Q: A tryptophan on one strand of the target, a fatty acid-binding protein from Plakobranchidae, is the landmark of this site. The binder is a nanobody, and both chains are numbered sequentially.

Target: MDSSFIGSWKLDPSKNVGMEAFGKAMGLPPDQVENYNKLSYVVTMTQDGEKFTVSVDFAGAMPNRSYTMKLGETIDYNSAAGVTAKLTVTMDNGKVLETYENEEKKTKWTVQRSVAGNEMTAVTKLGDATLTQVLIKV

Starting binder: EVQLVESGGGLVQAGGSLRLSCAASGSNYRFYGVRWYRQAPGKQRELVASITSGGSTKYVDSVKGRFTISRDNAENTLYLQMNSLKPEDTAVYYCWDGFGLVDYFGYWGQGTQVTVSS

How do they meet?

A: The binder's CDR3 reaches between the target's helices and strands, beside that tryptophan, Trp109. All structures and effects on binding here are computer predictions, not laboratory measurements. Each round alters the parent, the best design so far.

Q: Should I expect R35K/G100F to leave binding intact, or change it?

A: Change it for the worse, by prediction. In the parent, CDR1's Arg35 hydrogen-bonds to the backbone of target Ala80, and CDR3's Gly100 just grazes target Val83 and Thr107. The variant has no reliable pose, so neither swap can be singled out.

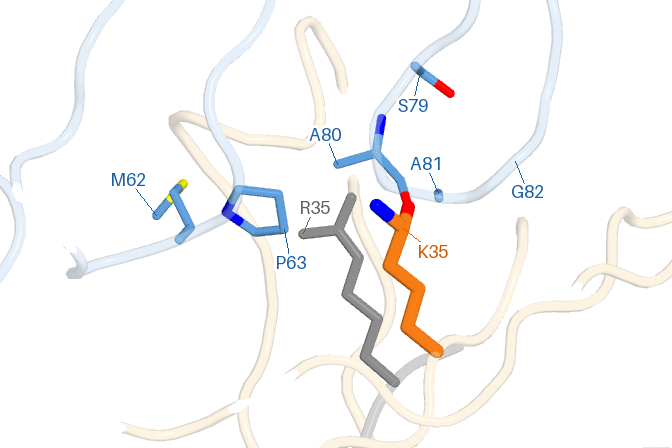
R35K near target Pro63, Ala80 and Ala81, with the old side chain gray, the new one orange and target residues blue. In every panel, a dashed line is a polar contact in that particular model; the discussion ignores those that don't recur across predictions.

Q: What is the expected outcome of D103V/F105Y?

A: Likely impaired binding, with no trustworthy pose. Valine cannot keep binder Asp103's hydrogen bond to target Tyr77. Tyrosine adds a hydroxyl where binder Phe105 rests against target Met19, Met26, Tyr36 and Leu131, a largely greasy patch. Either could hurt.

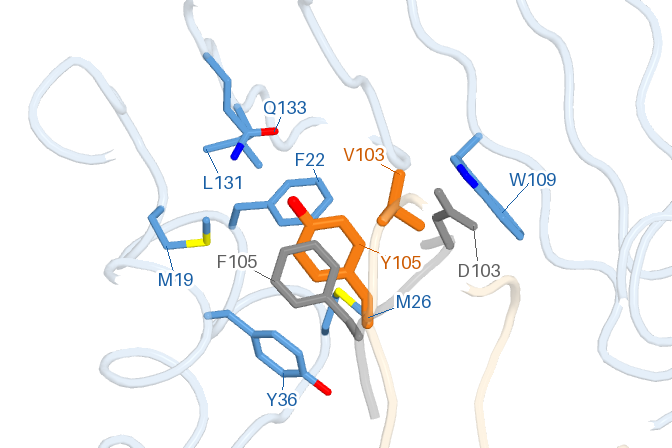
D103V/F105Y with target Met19, Phe22, Met26, Tyr36 and Trp109.

Q: Is F105W harmful or helpful?

A: Harmful, apparently: the model can no longer place the binder with confidence. This swap stands alone, suggesting that the hollow by target Met19 and Met26 fits phenylalanine better than the larger indole.

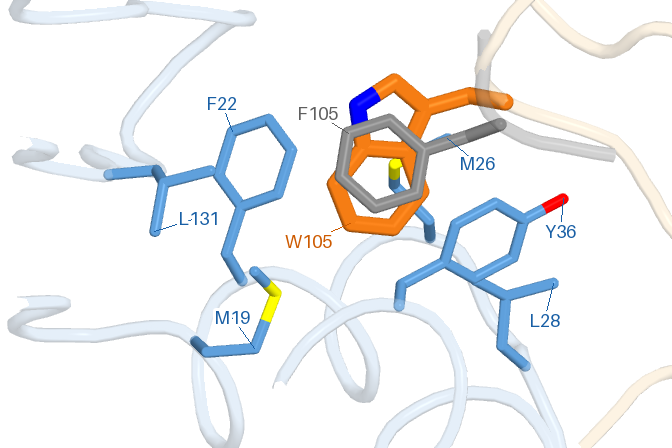
F105W among target Met19, Met26, Tyr36 and Leu131.

Q: Should F99T be avoided?

A: No, it boosts predicted binding and joins the parent. CDR3's Phe99 leaned on target Lys105, whereas Thr99 makes a backbone hydrogen bond with it. Binder Gly100 gains backbone hydrogen bonds with target Asn102 and Thr107, and binder Tyr32 bonds to the backbone of target Thr84. Shedding the ring may let the loop settle closer.

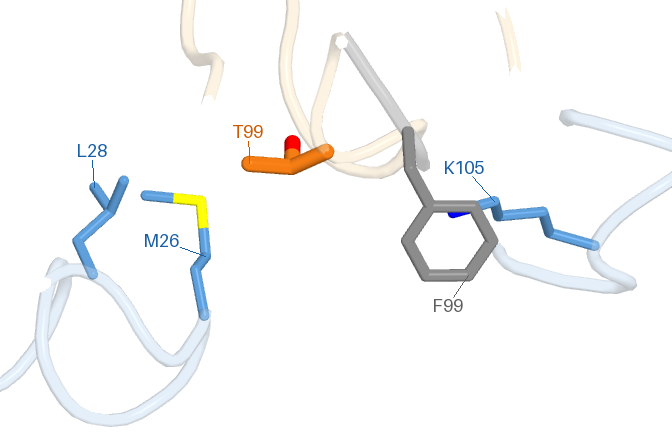
F99T beside target Met26, Leu28 and Lys105.

Q: Should I expect R30Y/G100A to boost binding?

A: No, expect a decline. CDR1's Arg30 only brushed target Lys105, and tyrosine finds no lasting contact. Binder Ala100 touches that lysine and keeps the bond to target Thr107, but loses the one to Asn102. Binder Thr99's backbone bond goes too. Even a methyl may disturb this stretch, though its effect is not isolated.

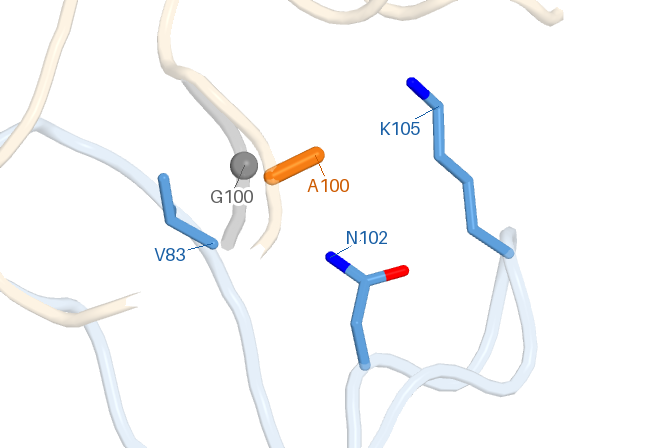
G100A near target Val83, Asn102 and Lys105.

Q: After G98P/V102P, how well does this binder bind?

A: Probably better than before, so both CDR3 swaps carry forward. Pro98 rests on target Ala81 and Val83, where glycine made little contact. Val102 lay against target Phe22, Met26, Trp109 and Leu126; Pro102 keeps Trp109 and otherwise meets Tyr77, Val83, Ala85 and Tyr100. Binder Thr99 trades its backbone bond for packing on target Met26 and Leu28, and binder Asp103 releases Tyr77. The prolines may stiffen a well-fitting loop shape, but their shares cannot be separated.

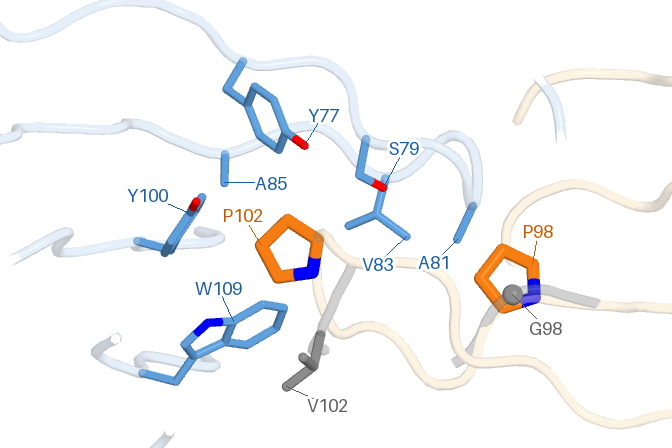
G98P/V102P with target Tyr77, Ala81, Val83, Tyr100 and Trp109, the old binder laid onto the new pose.

Q: Should I expect Y104F/G106K to leave binding intact, or change it?

A: Change it, much for the worse, with no dependable pose predicted. Binder Tyr104 nestles among target Tyr36, Leu39, Tyr41, Phe58 and Met62, while binder Gly106 makes a backbone hydrogen bond with Tyr36. Lysine may crowd that close approach, or the lost hydroxyl may matter.

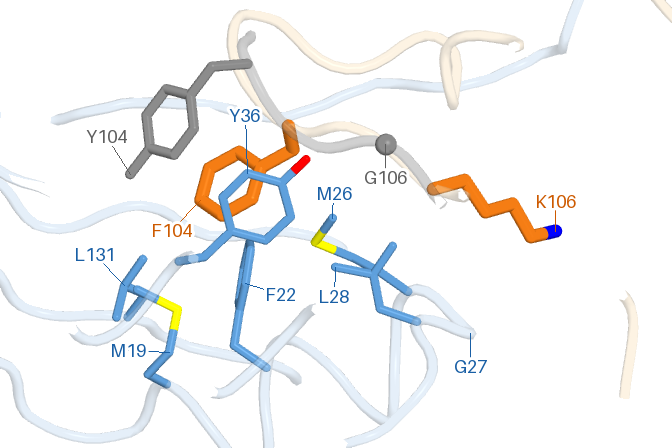
Y104F/G106K with target Met19, Met26, Leu28 and Tyr36.

Q: What is the expected outcome of G100W?

A: Binding is likely far weaker, and the pose becomes uncertain. Binder Gly100 hydrogen-bonds to target Asn102 through its backbone. An indole probably cannot fit there, or the loop needs glycine's freedom to bend.

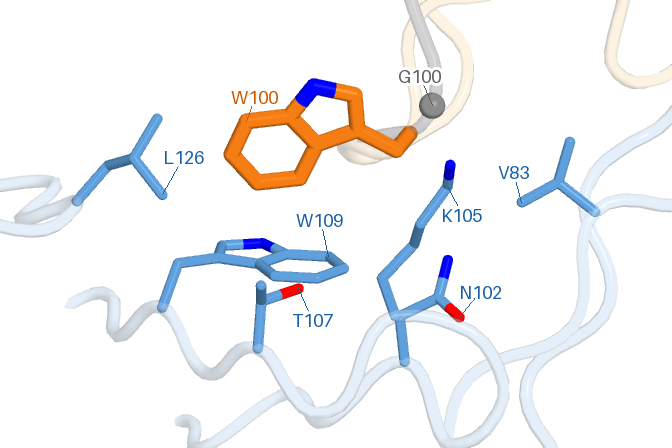
G100W near target Val83, Asn102, Lys105 and Trp109.

Q: Is P102I/Y107F harmful or helpful?

A: Harmful, the prediction suggests. Binder Ile102 touches target Phe22 and Trp109 but gives up proline's contacts with Tyr77, Val83, Ala85 and Tyr100. Binder Phe107 still lies on target Gly27 and Leu28, but lacks the hydroxyl that bonded to Met26's backbone. Binder Asp103 regains its bond to Tyr77, apparently without compensating.

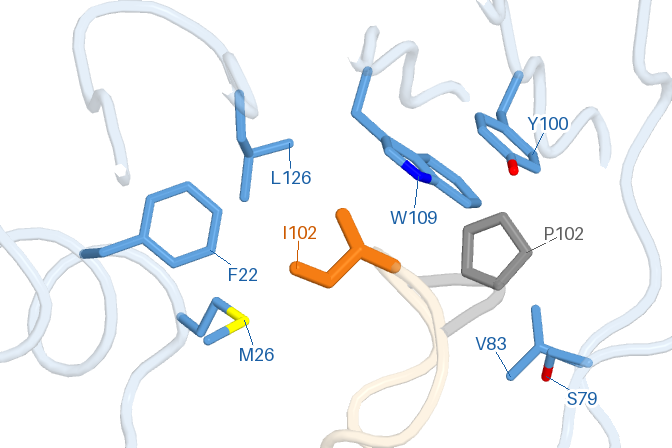
P102I among target Phe22, Val83, Tyr100 and Trp109.

Q: Should Y32F/G100A be avoided?

A: Yes, predicted binding drops sharply, and no convincing pose remains. Phenylalanine removes the hydroxyl with which CDR1's Tyr32 bonds to target Thr84, while alanine again replaces binder Gly100. Alanine kept a pose earlier, which casts suspicion on the hydroxyl's loss, but the parent has since changed.

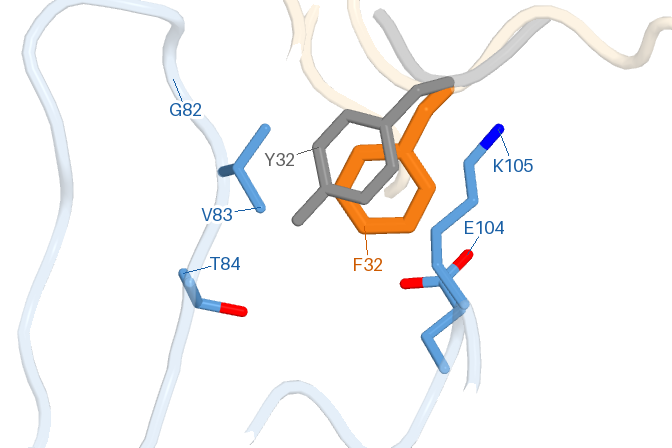
Y32F near target Val83, Thr84 and Lys105, the variant laid onto the earlier design's pose.

Q: Should I expect G100Y/D103G to boost binding?

A: No, expect a steep decline, without a credible pose. Tyrosine brings bulk to binder position 100, as tryptophan did. Binder Asp103 has backbone hydrogen bonds with target Ser79 and Ala81 and packs against Trp109; glycine would forfeit side-chain packing and might loosen the loop.

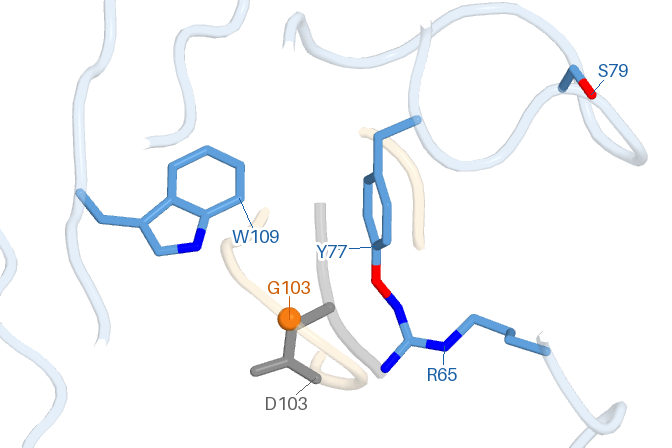
D103G near target Arg65, Tyr77, Ser79 and Trp109.

Q: After S53D/P98T, how well does this binder bind?

A: Probably far less well. CDR2's Ser53 had no stable contact, and aspartate puts a negative charge near target Glu104. Binder Thr98 keeps target Val83 and gains a backbone bond with Lys105, but leaves Ala81. Binder Arg35 loses its bond to target Ala80, and binder Thr99 slips off Met26 and Leu28. Repulsion and a slacker loop are both plausible causes.

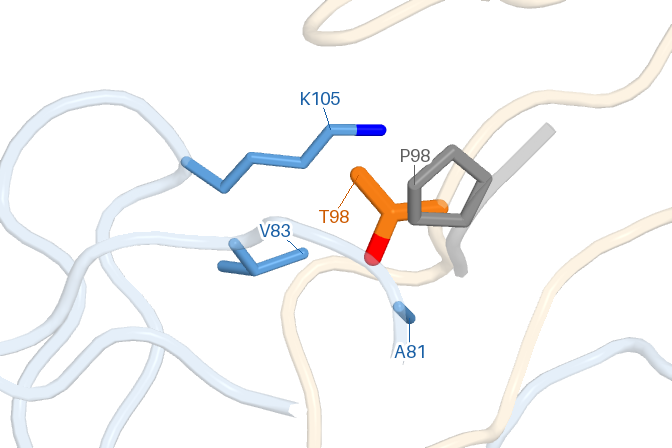
P98T beside target Ala81, Val83 and Lys105.

Q: Should I expect L101K/P102D to leave binding intact, or change it?

A: Expect a large change for the worse. Binder Leu101 touches target Met26, Trp109 and Leu126; lysine retains only Trp109. Binder Asp102 forms a salt bridge with target Arg65 but abandons proline's packing, and binder Arg35 loses hold of target Ala80 and Ala81. Charges seem poorly suited to this nonpolar surface.

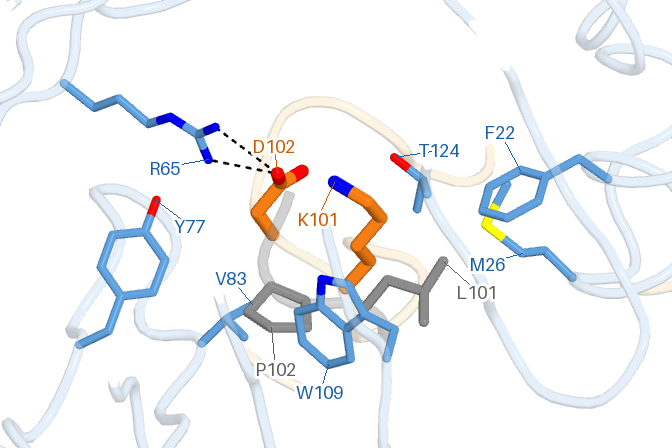
L101K/P102D with target Met26, Arg65, Tyr77 and Trp109.

Q: What is the expected outcome of G100S/F105H?

A: Binding is likely badly impaired, with the pose unresolved. Serine adds a side chain at the binder's close-fitting Gly100. Histidine is more polar than binder Phe105, which now sits against target Met19, Phe22, Met26 and Tyr36. Either may be responsible.

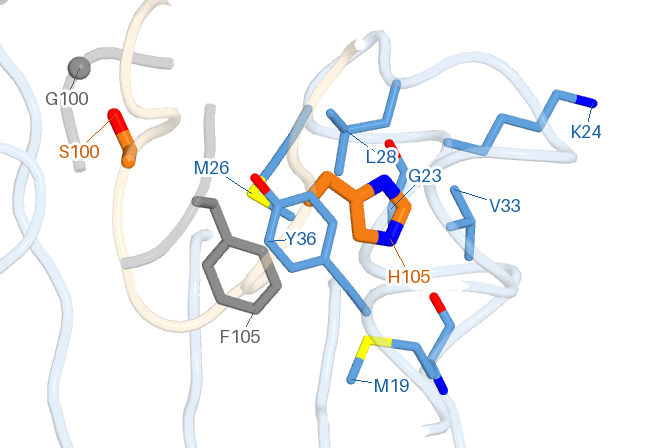
G100S/F105H with target Met19, Met26 and Tyr36, the variant laid onto the earlier design's pose.

Q: Is L101I/Y104N harmful or helpful?

A: Harmful, according to the model. Binder Ile101 keeps leucine's partners, but binder Asn104 reaches only target Phe58 and Met62, losing Tyr36, Leu39 and Tyr41. Binder Thr99 and Pro102 also shed packing. The missing aromatic ring looks the likelier cause.

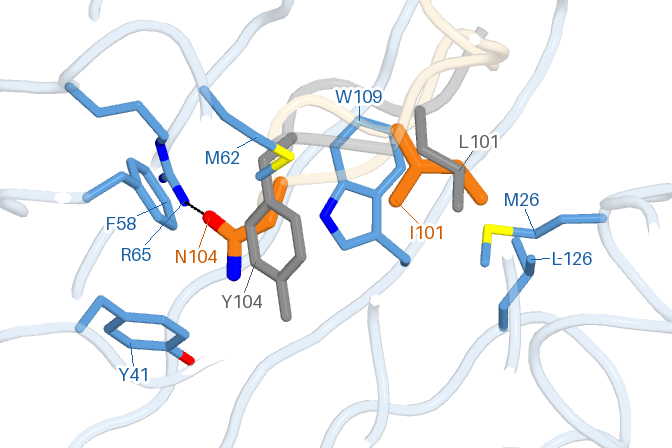
L101I/Y104N with target Tyr41, Phe58, Met62 and Trp109.

Q: Should V34P/L101V be avoided?

A: No, predicted binding improves, and both swaps stay. CDR1 position 34 has no persistent target contact before or after, and binder Val101 still touches target Met26, Trp109 and Leu126. Binder Phe105 gains Trp109, while other contacts go, including binder Pro102's with target Val83. The contacts do not clearly explain the gain.

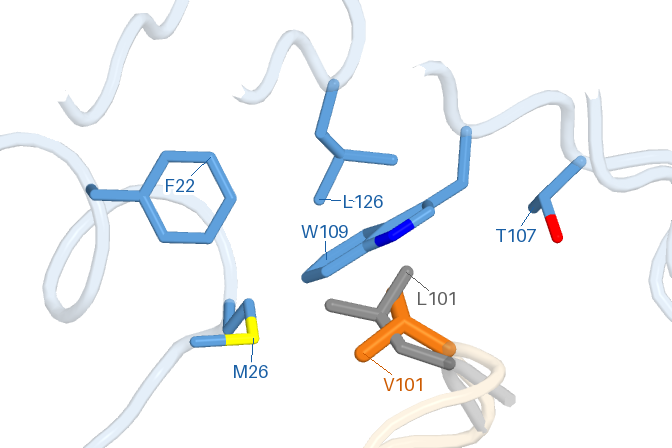
L101V among target Met26, Trp109 and Leu126.

Q: Which design is best overall?

A: The one carrying V34P/G98P/F99T/L101V/V102P, predicted to bind far better than the start, with a confidently modelled interface.

Final binder: EVQLVESGGGLVQAGGSLRLSCAASGSNYRFYGPRWYRQAPGKQRELVASITSGGSTKYVDSVKGRFTISRDNAENTLYLQMNSLKPEDTAVYYCWDPTGVPDYFGYWGQGTQVTVSS

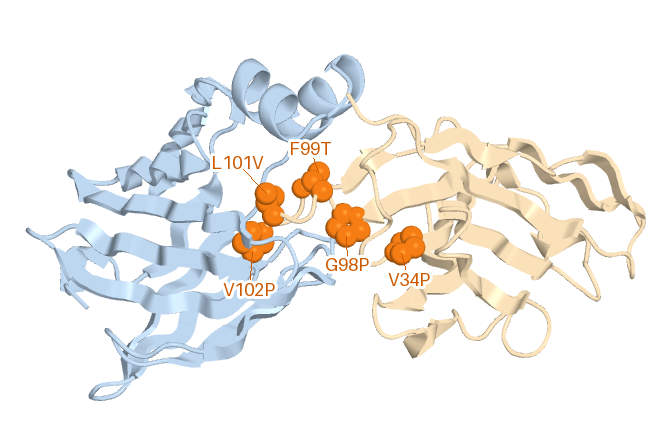
The whole final complex, with the target pale blue, the binder pale orange and side chains differing from the start as orange spheres.

Q: What does this target want from a binder?

A: The predictions favor a compact CDR3: threonine at 99, glycine at 100, and, though tested only in pairs, prolines at 98 and 102 and valine at 101. Positions 101 and 102 lay nonpolar side chains against target Trp109. Binder Tyr104 fills the patch around target Phe58, and binder Phe105 fits against target Met19 and Met26.

Around that core, the favored design keeps hydrogen bonds from binder Tyr32, Arg35, Asp103, Gly106 and Tyr107, although none was changed alone. The clearest things to avoid are bulk at binder position 100 and tryptophan at 105. Paired swaps also argue against any other replacement of Gly100, charges at 101 and 102, small or polar substitutes for the rings at 104 and 105, and an acid facing target Glu104.